Shaping an antibody against muconolactone delta-isomerase

The binder covers a patch of muconolactone delta-isomerase made of two neighbouring parts. One is a largely helical stretch bearing aspartates, a tyrosine and arginines. The other is the end of a strand and the proline-containing loop that follows it.

Target sequence: MEFLVRVDGADVYDLPDDEATALIEKERERGRELMEDGIIQDFWRIPGKPVNIGIWSASDVDALEEALTSLPVWSYADIDVTPLASHPMTE

The starting design, an antibody Fv: VH: EVQLQQSGAELVRPGASVKLSCTASGFTITDYRMHWVKQRPEQGLEWIGRISLKRGSIRYAPKFQDKATITADTSSNTAYLQLSSLTSEDTAVYYCTRSDEESPFYLDYWGQGTTLTVSS VL: DIQMTQTTSSLSASLGDRVTISCRASQDIEEELNWYQQKPDGTVKLLIYYTDILQSGVPSRFSGSGSGTDYSLTISNLEQEDIATYFCQQHYDLHFTFGGGTKLEIK

Modelled complex:
Amino acid sequence: MEFLVRVDGADVYDLPDDEATALIEKERERGRELMEDGIIQDFWRIPGKPVNIGIWSASDVDALEEALTSLPVWSYADIDVTPLASHPMTE
Amino acid sequence: EVQLQQSGAELVRPGASVKLSCTASGFTITDYRMHWVKQRPEQGLEWIGRISLKRGSIRYAPKFQDKATITADTSSNTAYLQLSSLTSEDTAVYYCTRSDEESPFYLDYWGQGTTLTVSS
Amino acid sequence: DIQMTQTTSSLSASLGDRVTISCRASQDIEEELNWYQQKPDGTVKLLIYYTDILQSGVPSRFSGSGSGTDYSLTISNLEQEDIATYFCQQHYDLHFTFGGGTKLEIK
Repeated sequence: MEFLVRVDGADVYDLPDDEATALIEKERERGRELMEDGIIQDFWRIPGKPVNIGIWSASDVDALEEALTSLPVWSYADIDVTPLASHPMTE
Repeated sequence: EVQLQQSGAELVRPGASVKLSCTASGFTITDYRMHWVKQRPEQGLEWIGRISLKRGSIRYAPKFQDKATITADTSSNTAYLQLSSLTSEDTAVYYCTRSDEESPFYLDYWGQGTTLTVSS
Repeated sequence: DIQMTQTTSSLSASLGDRVTISCRASQDIEEELNWYQQKPDGTVKLLIYYTDILQSGVPSRFSGSGSGTDYSLTISNLEQEDIATYFCQQHYDLHFTFGGGTKLEIK
């Protein structure tokens, strides 16, 4: 299954320096792992904003939830998920 | 019309403190992040730090952590930069500038600059 | 801190020329780079954010490009009003840093 995921991490940037720096570094590392594992299929930044938009692949909503909660920024980020279905014009 | 009006040039003695001001018109400083940037002659720009009144956060570059204090007053729509224990290294032009709270990573409007001279 | 380097501190060009100003980061900054113009009178304006997006009101003769550690600002069809010093700035780190500036003169 594929999902449109919007991650707004603005609150992370207002944490104390050491905490914010450590969290952002861990988030970058976890994001790379999710891309390597094929969970994050496509990934874009909204220019000038602390917001990423991606296409995530998971077997079901429980698997997606497990992947999302593995993000270091989970407790701070505002995350929106839109499930996607195949469009008739593409198959 | 957006304006950032900075206070006039300052001549101060070493060891003193100074407080520079930046008054905004055409926007409310609570909707923006207010930043300060230092420029010494023949040198690049140095980011000092910023304040977000909306989020209640202040950040300084490490170099300025013990030198600078950034404050703001919403009733006068004014941001301030206080510099302490002044030395000749603090002689510079100081700019105030802003970034949008929703697009915080670029500095879209700049004040005219305030010249600070520290001399004995 | 991420060091931003503009190795060319001063550059001369003729009216109508195409000019390219370089900026290099000490590490990959993932296109999180802005360009600013400082006029001789000290006036500073944002030109480009996120590597290649023009700020509103900036003439289309300005463009940006780059990736990884290497970035550039290009001015096509150089005009008299483009006499200025140009600074790059990264926002990949929590602490913004600027390049040393490139002073552009027309001759």

Binder residues are labelled heavy or light, and numbering runs sequentially along each chain rather than by an antibody scheme. All structures and shifts in binding here come from computation, not measurement.

Q: If light I53V is made, would you expect a stronger or weaker binder than the starting design?

A: Stronger, by prediction. Light Ile53, in CDR-L2, rests against target Pro47, and the smaller valine does the same. Both suit a nonpolar proline ring, so the contacts do not explain the gain. The change is carried forward.

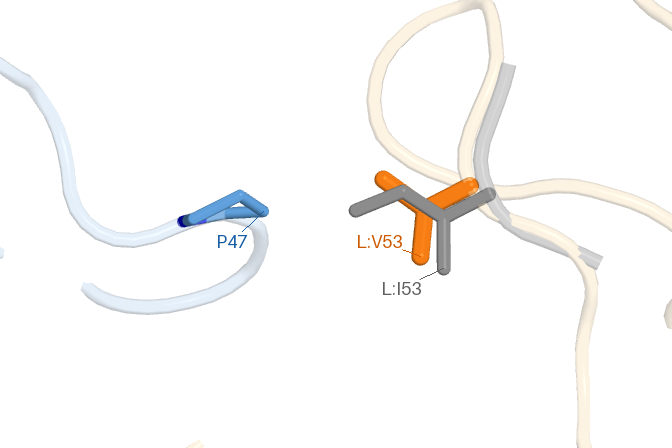
Light I53V beside target Pro47, with the old side chain gray, the new one orange and the target blue. Each close-up shows one of several predicted models, with close polar atoms joined by dashes; the text counts only contacts that most of the models share.

Q: Does light Y92G leave predicted binding unchanged from the best design so far?

A: No, it goes down. Light Tyr92, in CDR-L3, lies against target Arg28 and hydrogen-bonds to it through both backbone and side chain, whereas glycine hardly reaches it. Light Glu30 gains salt bridges to target Arg28 and Arg45, apparently too little compensation. Tyrosine stays.

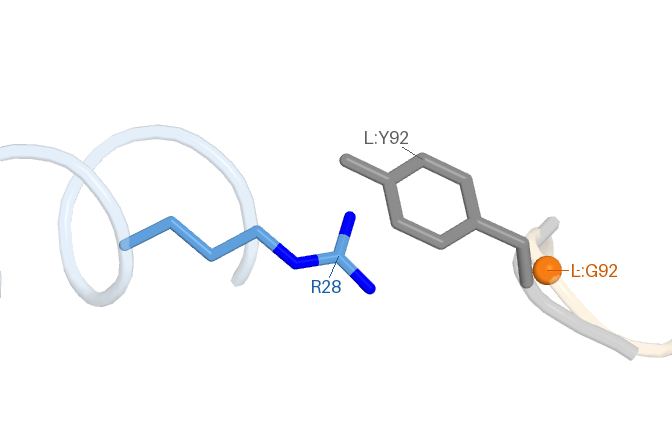
Light Y92G with target Arg28.

Q: Is the light Y50R variant predicted to be a poorer binder than the best design so far?

A: Yes, far poorer. In CDR-L2, light Tyr50 leans on target Arg45 and Pro47, and arginine keeps only the proline contact. Trading a flat ring for a positive charge near target Arg45 probably costs packing and adds repulsion. The change is dropped.

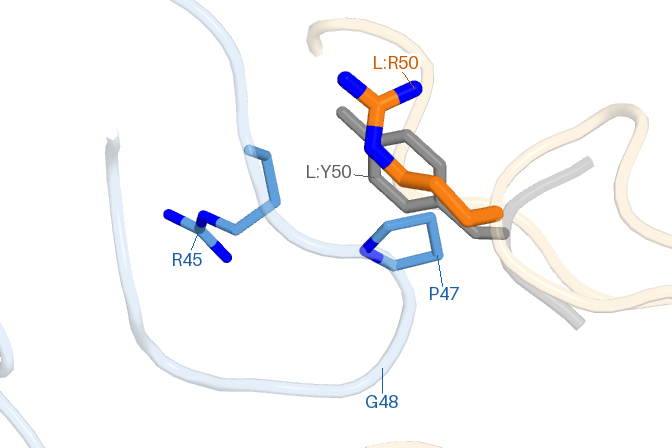
Light Y50R with target Arg45, Pro47 and Gly48.

Q: With heavy S57V, would you call the result a stronger or weaker binder?

A: Much weaker, as computed. Heavy Ser57, in CDR-H2, hydrogen-bonds to target Asp14. Valine still touches the aspartate but offers its charged group no polar partner, a likely penalty. Heavy Arg55 also stops packing against that aspartate, and heavy Glu102 and Ser103 lose their hydrogen bonds to target Lys49. Serine stays.

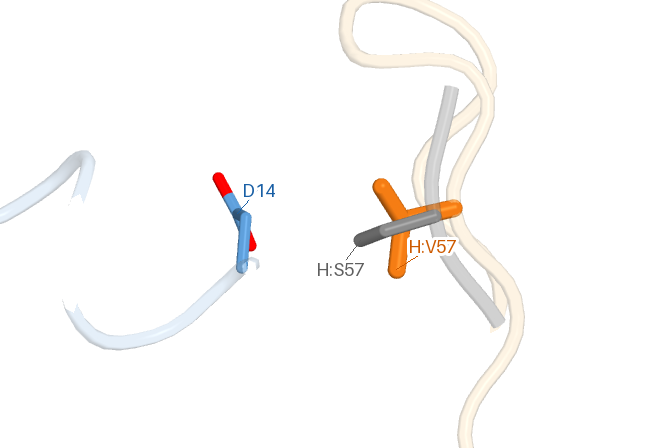
Heavy S57V with target Asp14.

Q: Does heavy P104M leave binding unchanged?

A: No, predicted binding goes up. Heavy Pro104, in CDR-H3, packs only against target Pro50. Methionine keeps that contact, reaches target Ala10 and Tyr13, and forms a backbone-to-backbone hydrogen bond with target Gly48. A longer nonpolar side chain and a backbone NH, which proline lacks, plausibly outweigh the accompanying loss of hydrogen bonds from heavy Glu102 and Ser103 to target Lys49. The change is kept.

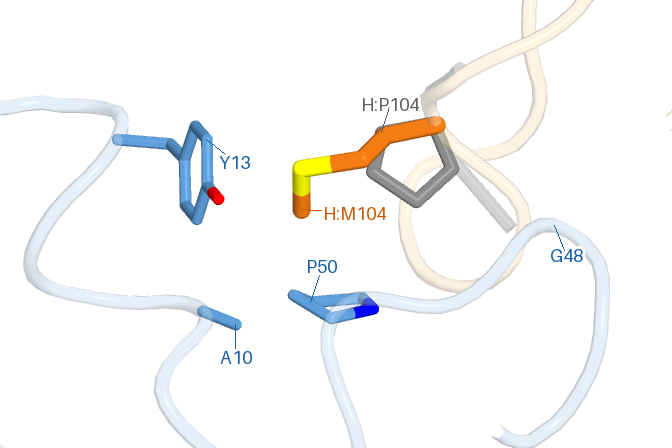
Heavy P104M with target Ala10, Tyr13, Gly48 and Pro50.

Q: Is the heavy R55K variant a poorer binder than the best design so far?

A: No, it is modelled as equivalent. Heavy Arg55, in CDR-H2, forms salt bridges with target Asp11 and Asp14. Lysine bridges only to the first while still touching the second. Either positive side chain seems adequate, perhaps because heavy Arg33 and Arg50 also pair with target Asp14. Arginine is retained.

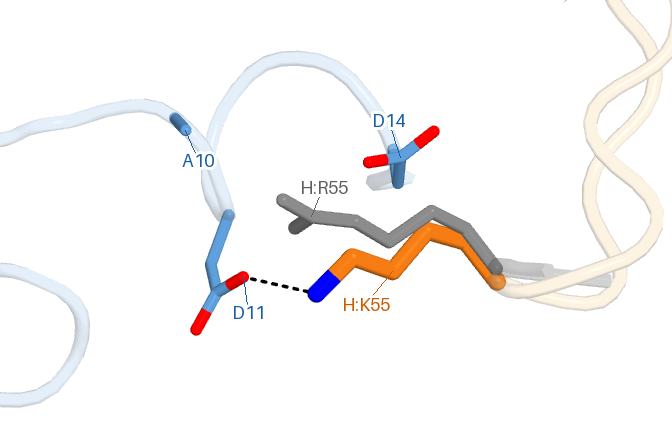
Heavy R55K with target Ala10, Asp11 and Asp14.

Q: If heavy F105Q is made, is the result a stronger or weaker binder?

A: Weaker, by prediction. Heavy Phe105, in CDR-H3, contacts target Tyr13 as well as Gly48, Lys49 and Pro50 in the target loop. Glutamine holds on to the loop and hydrogen-bonds to its backbone, but loses the tyrosine. Polar bonds appear to be a poor substitute for aromatic packing here, and phenylalanine stays.

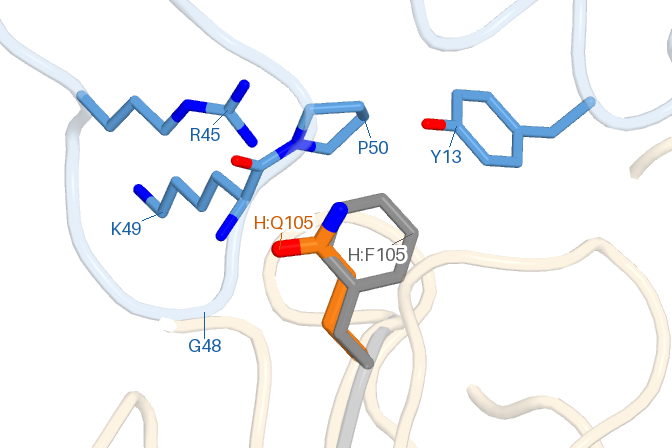
Heavy F105Q with target Tyr13, Arg45, Gly48, Lys49 and Pro50.

Q: Do heavy S52L, heavy S57N and light Y50W together leave binding unchanged?

A: No, computed binding falls sharply. Heavy position 52, in CDR-H2, only grazes target Asp14 as either serine or leucine. Heavy Asn57 hydrogen-bonds to that aspartate, now at its backbone, and light Trp50 covers target Arg45 and Pro47 as tyrosine does. Light Glu32 even gains a salt bridge to target Arg28. All three replacements are bulkier, so crowding is possible, but the contacts show no clear cause and no single change can be blamed. None is kept.

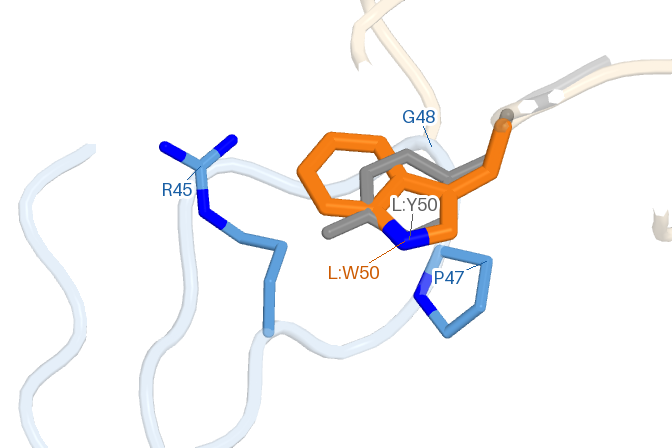
Light Y50W with target Arg45, Pro47 and Gly48.

Q: Is the light Y49R variant a poorer binder than the best design so far?

A: Yes, it is predicted to be far poorer. Light Tyr49 belongs to the framework, yet it sits against target Pro47, while arginine finds no lasting contact with the target. Aromatic rings pack well on proline, and losing that fit probably explains the drop. Tyrosine stays.

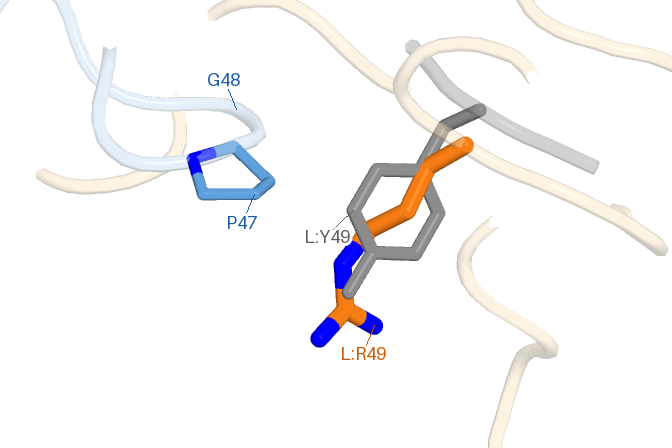
Light Y49R with target Pro47 and Gly48.

Q: If heavy S57Y, heavy R59M and light Y92Q are combined, would you expect a stronger or weaker binder?

A: Much weaker in the prediction, and the complex is too uncertain for new contacts to be described. Beforehand, heavy Ser57 bonds to target Asp14 and light Tyr92 to target Arg28. Heavy Arg59, in CDR-H2, forms a salt bridge with target Asp17 and hydrogen bonds to the backbone of target Tyr13 and Leu15, which a methionine side chain cannot reproduce. This trial does not separate the three effects, and all three changes are dropped.

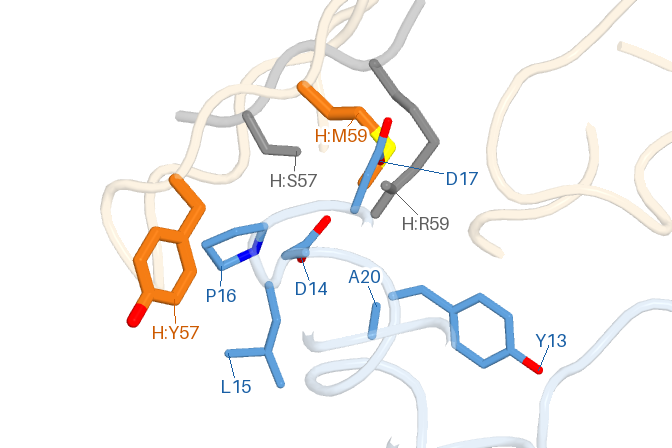
Heavy R59M and S57Y with target Tyr13 through Asp17 and Ala20.

Q: Does light Y50K leave binding unchanged?

A: No, modelled binding goes down, though less than with arginine. Lysine touches both target Arg45 and Pro47, as light Tyr50 does, so contact alone is not enough. The two results suggest that a positive side chain is a poor replacement for the ring beside target Arg45. Tyrosine remains.

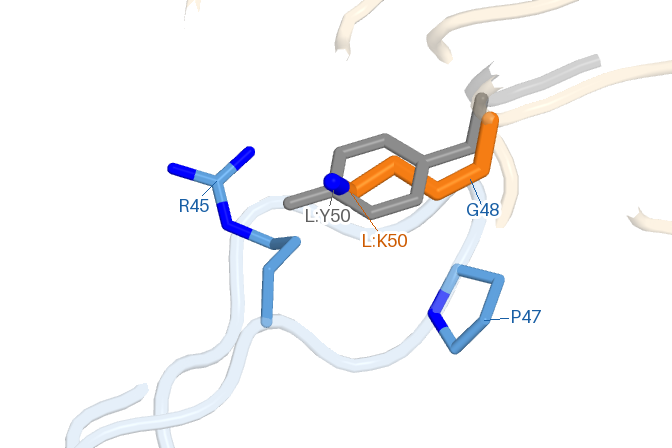
Light Y50K with target Arg45, Pro47 and Gly48.

Q: Is the variant with heavy S103A, light H95Y and light F96W a poorer binder than the best design so far?

A: No, it is a better binder by prediction. In CDR-H3, heavy Ser103 by now only brushes target Gly48 and Lys49, whereas alanine settles against the lysine. In CDR-L3, light Tyr95 keeps the histidine's hydrogen bond to target Asp17 and adds packing there. Neither light Phe96 nor Trp96 touches the target consistently. Light Glu32 also gains a salt bridge to target Arg28. A closer fit may underlie the gain, but the credit belongs to the set, and all three are carried forward.

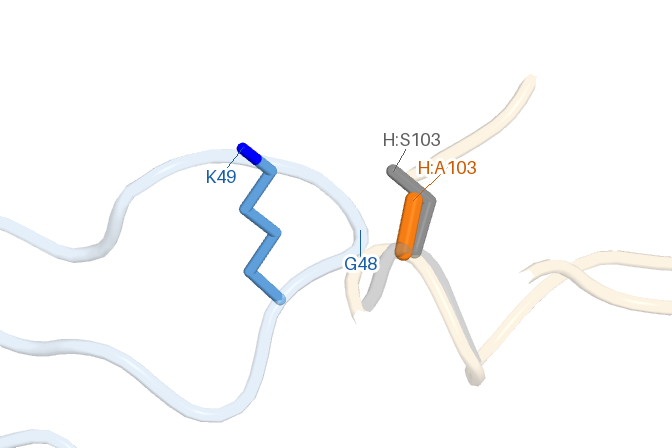
Heavy S103A with target Gly48 and Lys49.

Q: If heavy S57N is made alone, would you call the result stronger or weaker?

A: Neither; predicted binding is comparable to before. Like serine, asparagine touches and hydrogen-bonds to target Asp14, though at its backbone, while heavy Arg50 loses its salt bridge to that residue. This hints that asparagine alone does not cause the earlier drop with heavy S52L and light Y50W, although the surrounding design now differs. Serine is retained.

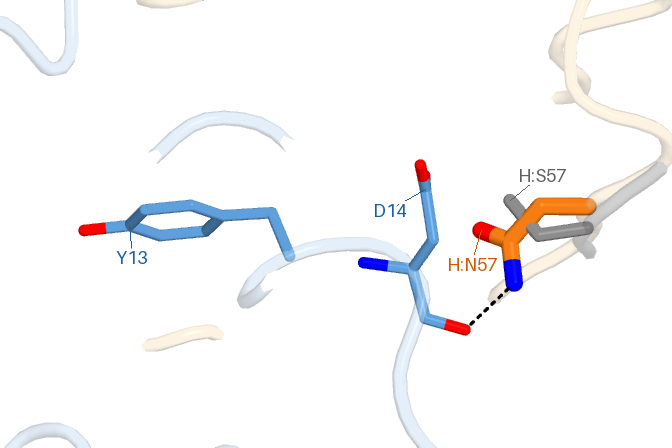
Heavy S57N with target Tyr13 and Asp14.

Q: Does heavy M104V leave binding unchanged?

A: No, it is expected to go down. Valine preserves the backbone hydrogen bond to target Gly48 and the contact with target Pro50, but no longer reaches target Ala10 and Tyr13. Methionine's advantage therefore seems to lie at least partly in its length, and it stays.

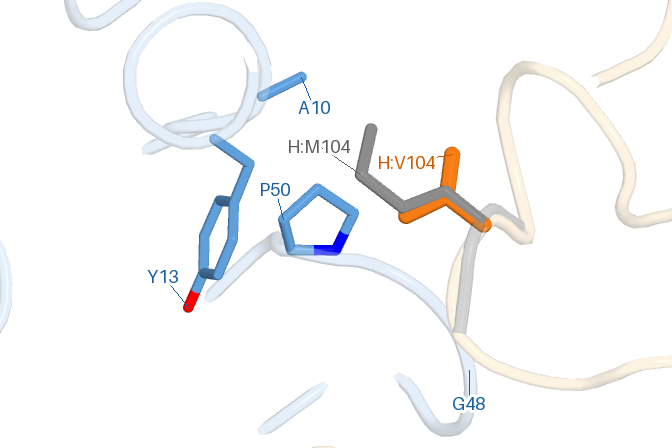
Heavy M104V with target Ala10, Tyr13, Gly48 and Pro50.

Q: Is the heavy F105G variant a poorer binder than the best design so far?

A: Yes, far poorer as computed. Heavy Phe105 packs against target Tyr13 and Gly48 through Pro50, with a backbone hydrogen bond to target Gly48. Glycine leaves only a faint touch on that last residue. Heavy Glu102 also ends up near the like-charged target Asp8, and light Glu32 loses its bridge to target Arg28. Glutamine's milder loss fits the idea that filling this space matters. The change is rejected.

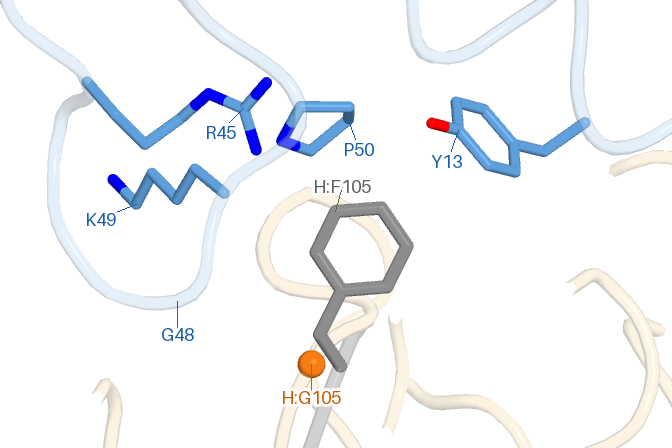
Heavy F105G with target Tyr13, Arg45, Gly48, Lys49 and Pro50.

The best design overall carries heavy S103A and P104M with light I53V, H95Y and F96W, and is predicted to bind far better than the start.

Its sequence: VH: EVQLQQSGAELVRPGASVKLSCTASGFTITDYRMHWVKQRPEQGLEWIGRISLKRGSIRYAPKFQDKATITADTSSNTAYLQLSSLTSEDTAVYYCTRSDEEAMFYLDYWGQGTTLTVSS VL: DIQMTQTTSSLSASLGDRVTISCRASQDIEEELNWYQQKPDGTVKLLIYYTDVLQSGVPSRFSGSGSGTDYSLTISNLEQEDIATYFCQQHYDLYWTFGGGTKLEIK

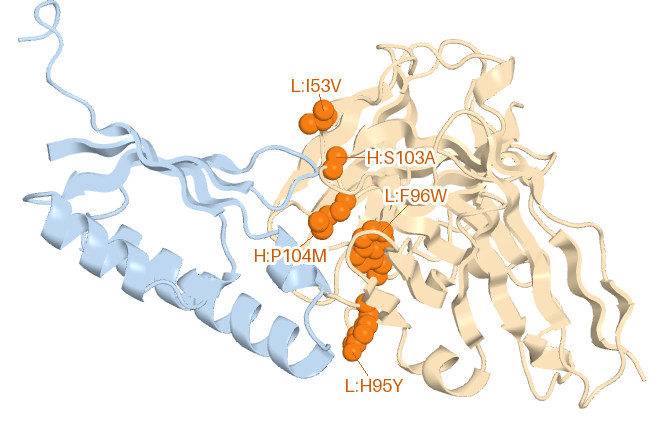
The whole final complex, with the target pale blue, the binder pale orange and side chains that differ from the start as orange spheres.

On the target's acidic stretch, the predictions favor positive charges and hydrogen bonds. Heavy Arg33, Arg50, Arg55 and Arg59 pair with target Asp11, Asp14 and Asp17, and lysine also serves at heavy 55. Heavy 57 does best with a small polar residue, serine or asparagine. Light Leu94 and Tyr95 add packing at target Asp17, though the tyrosine is tested only alongside other changes.

Between target Tyr13 and the loop, they favor a long nonpolar side chain at heavy 104 and an aromatic one at heavy 105. Around target Pro47 they favor tyrosines at light 49 and 50 and valine at light 53. Target Arg28, Arg32 and Arg45 are met by light Glu30 and Glu32, with light Tyr92 resting on the first of those arginines.

The predictions argue against positive charges at light 49 or 50, valine at heavy 57, shortening heavy Met104, and removing the rings of heavy Phe105 or light Tyr92.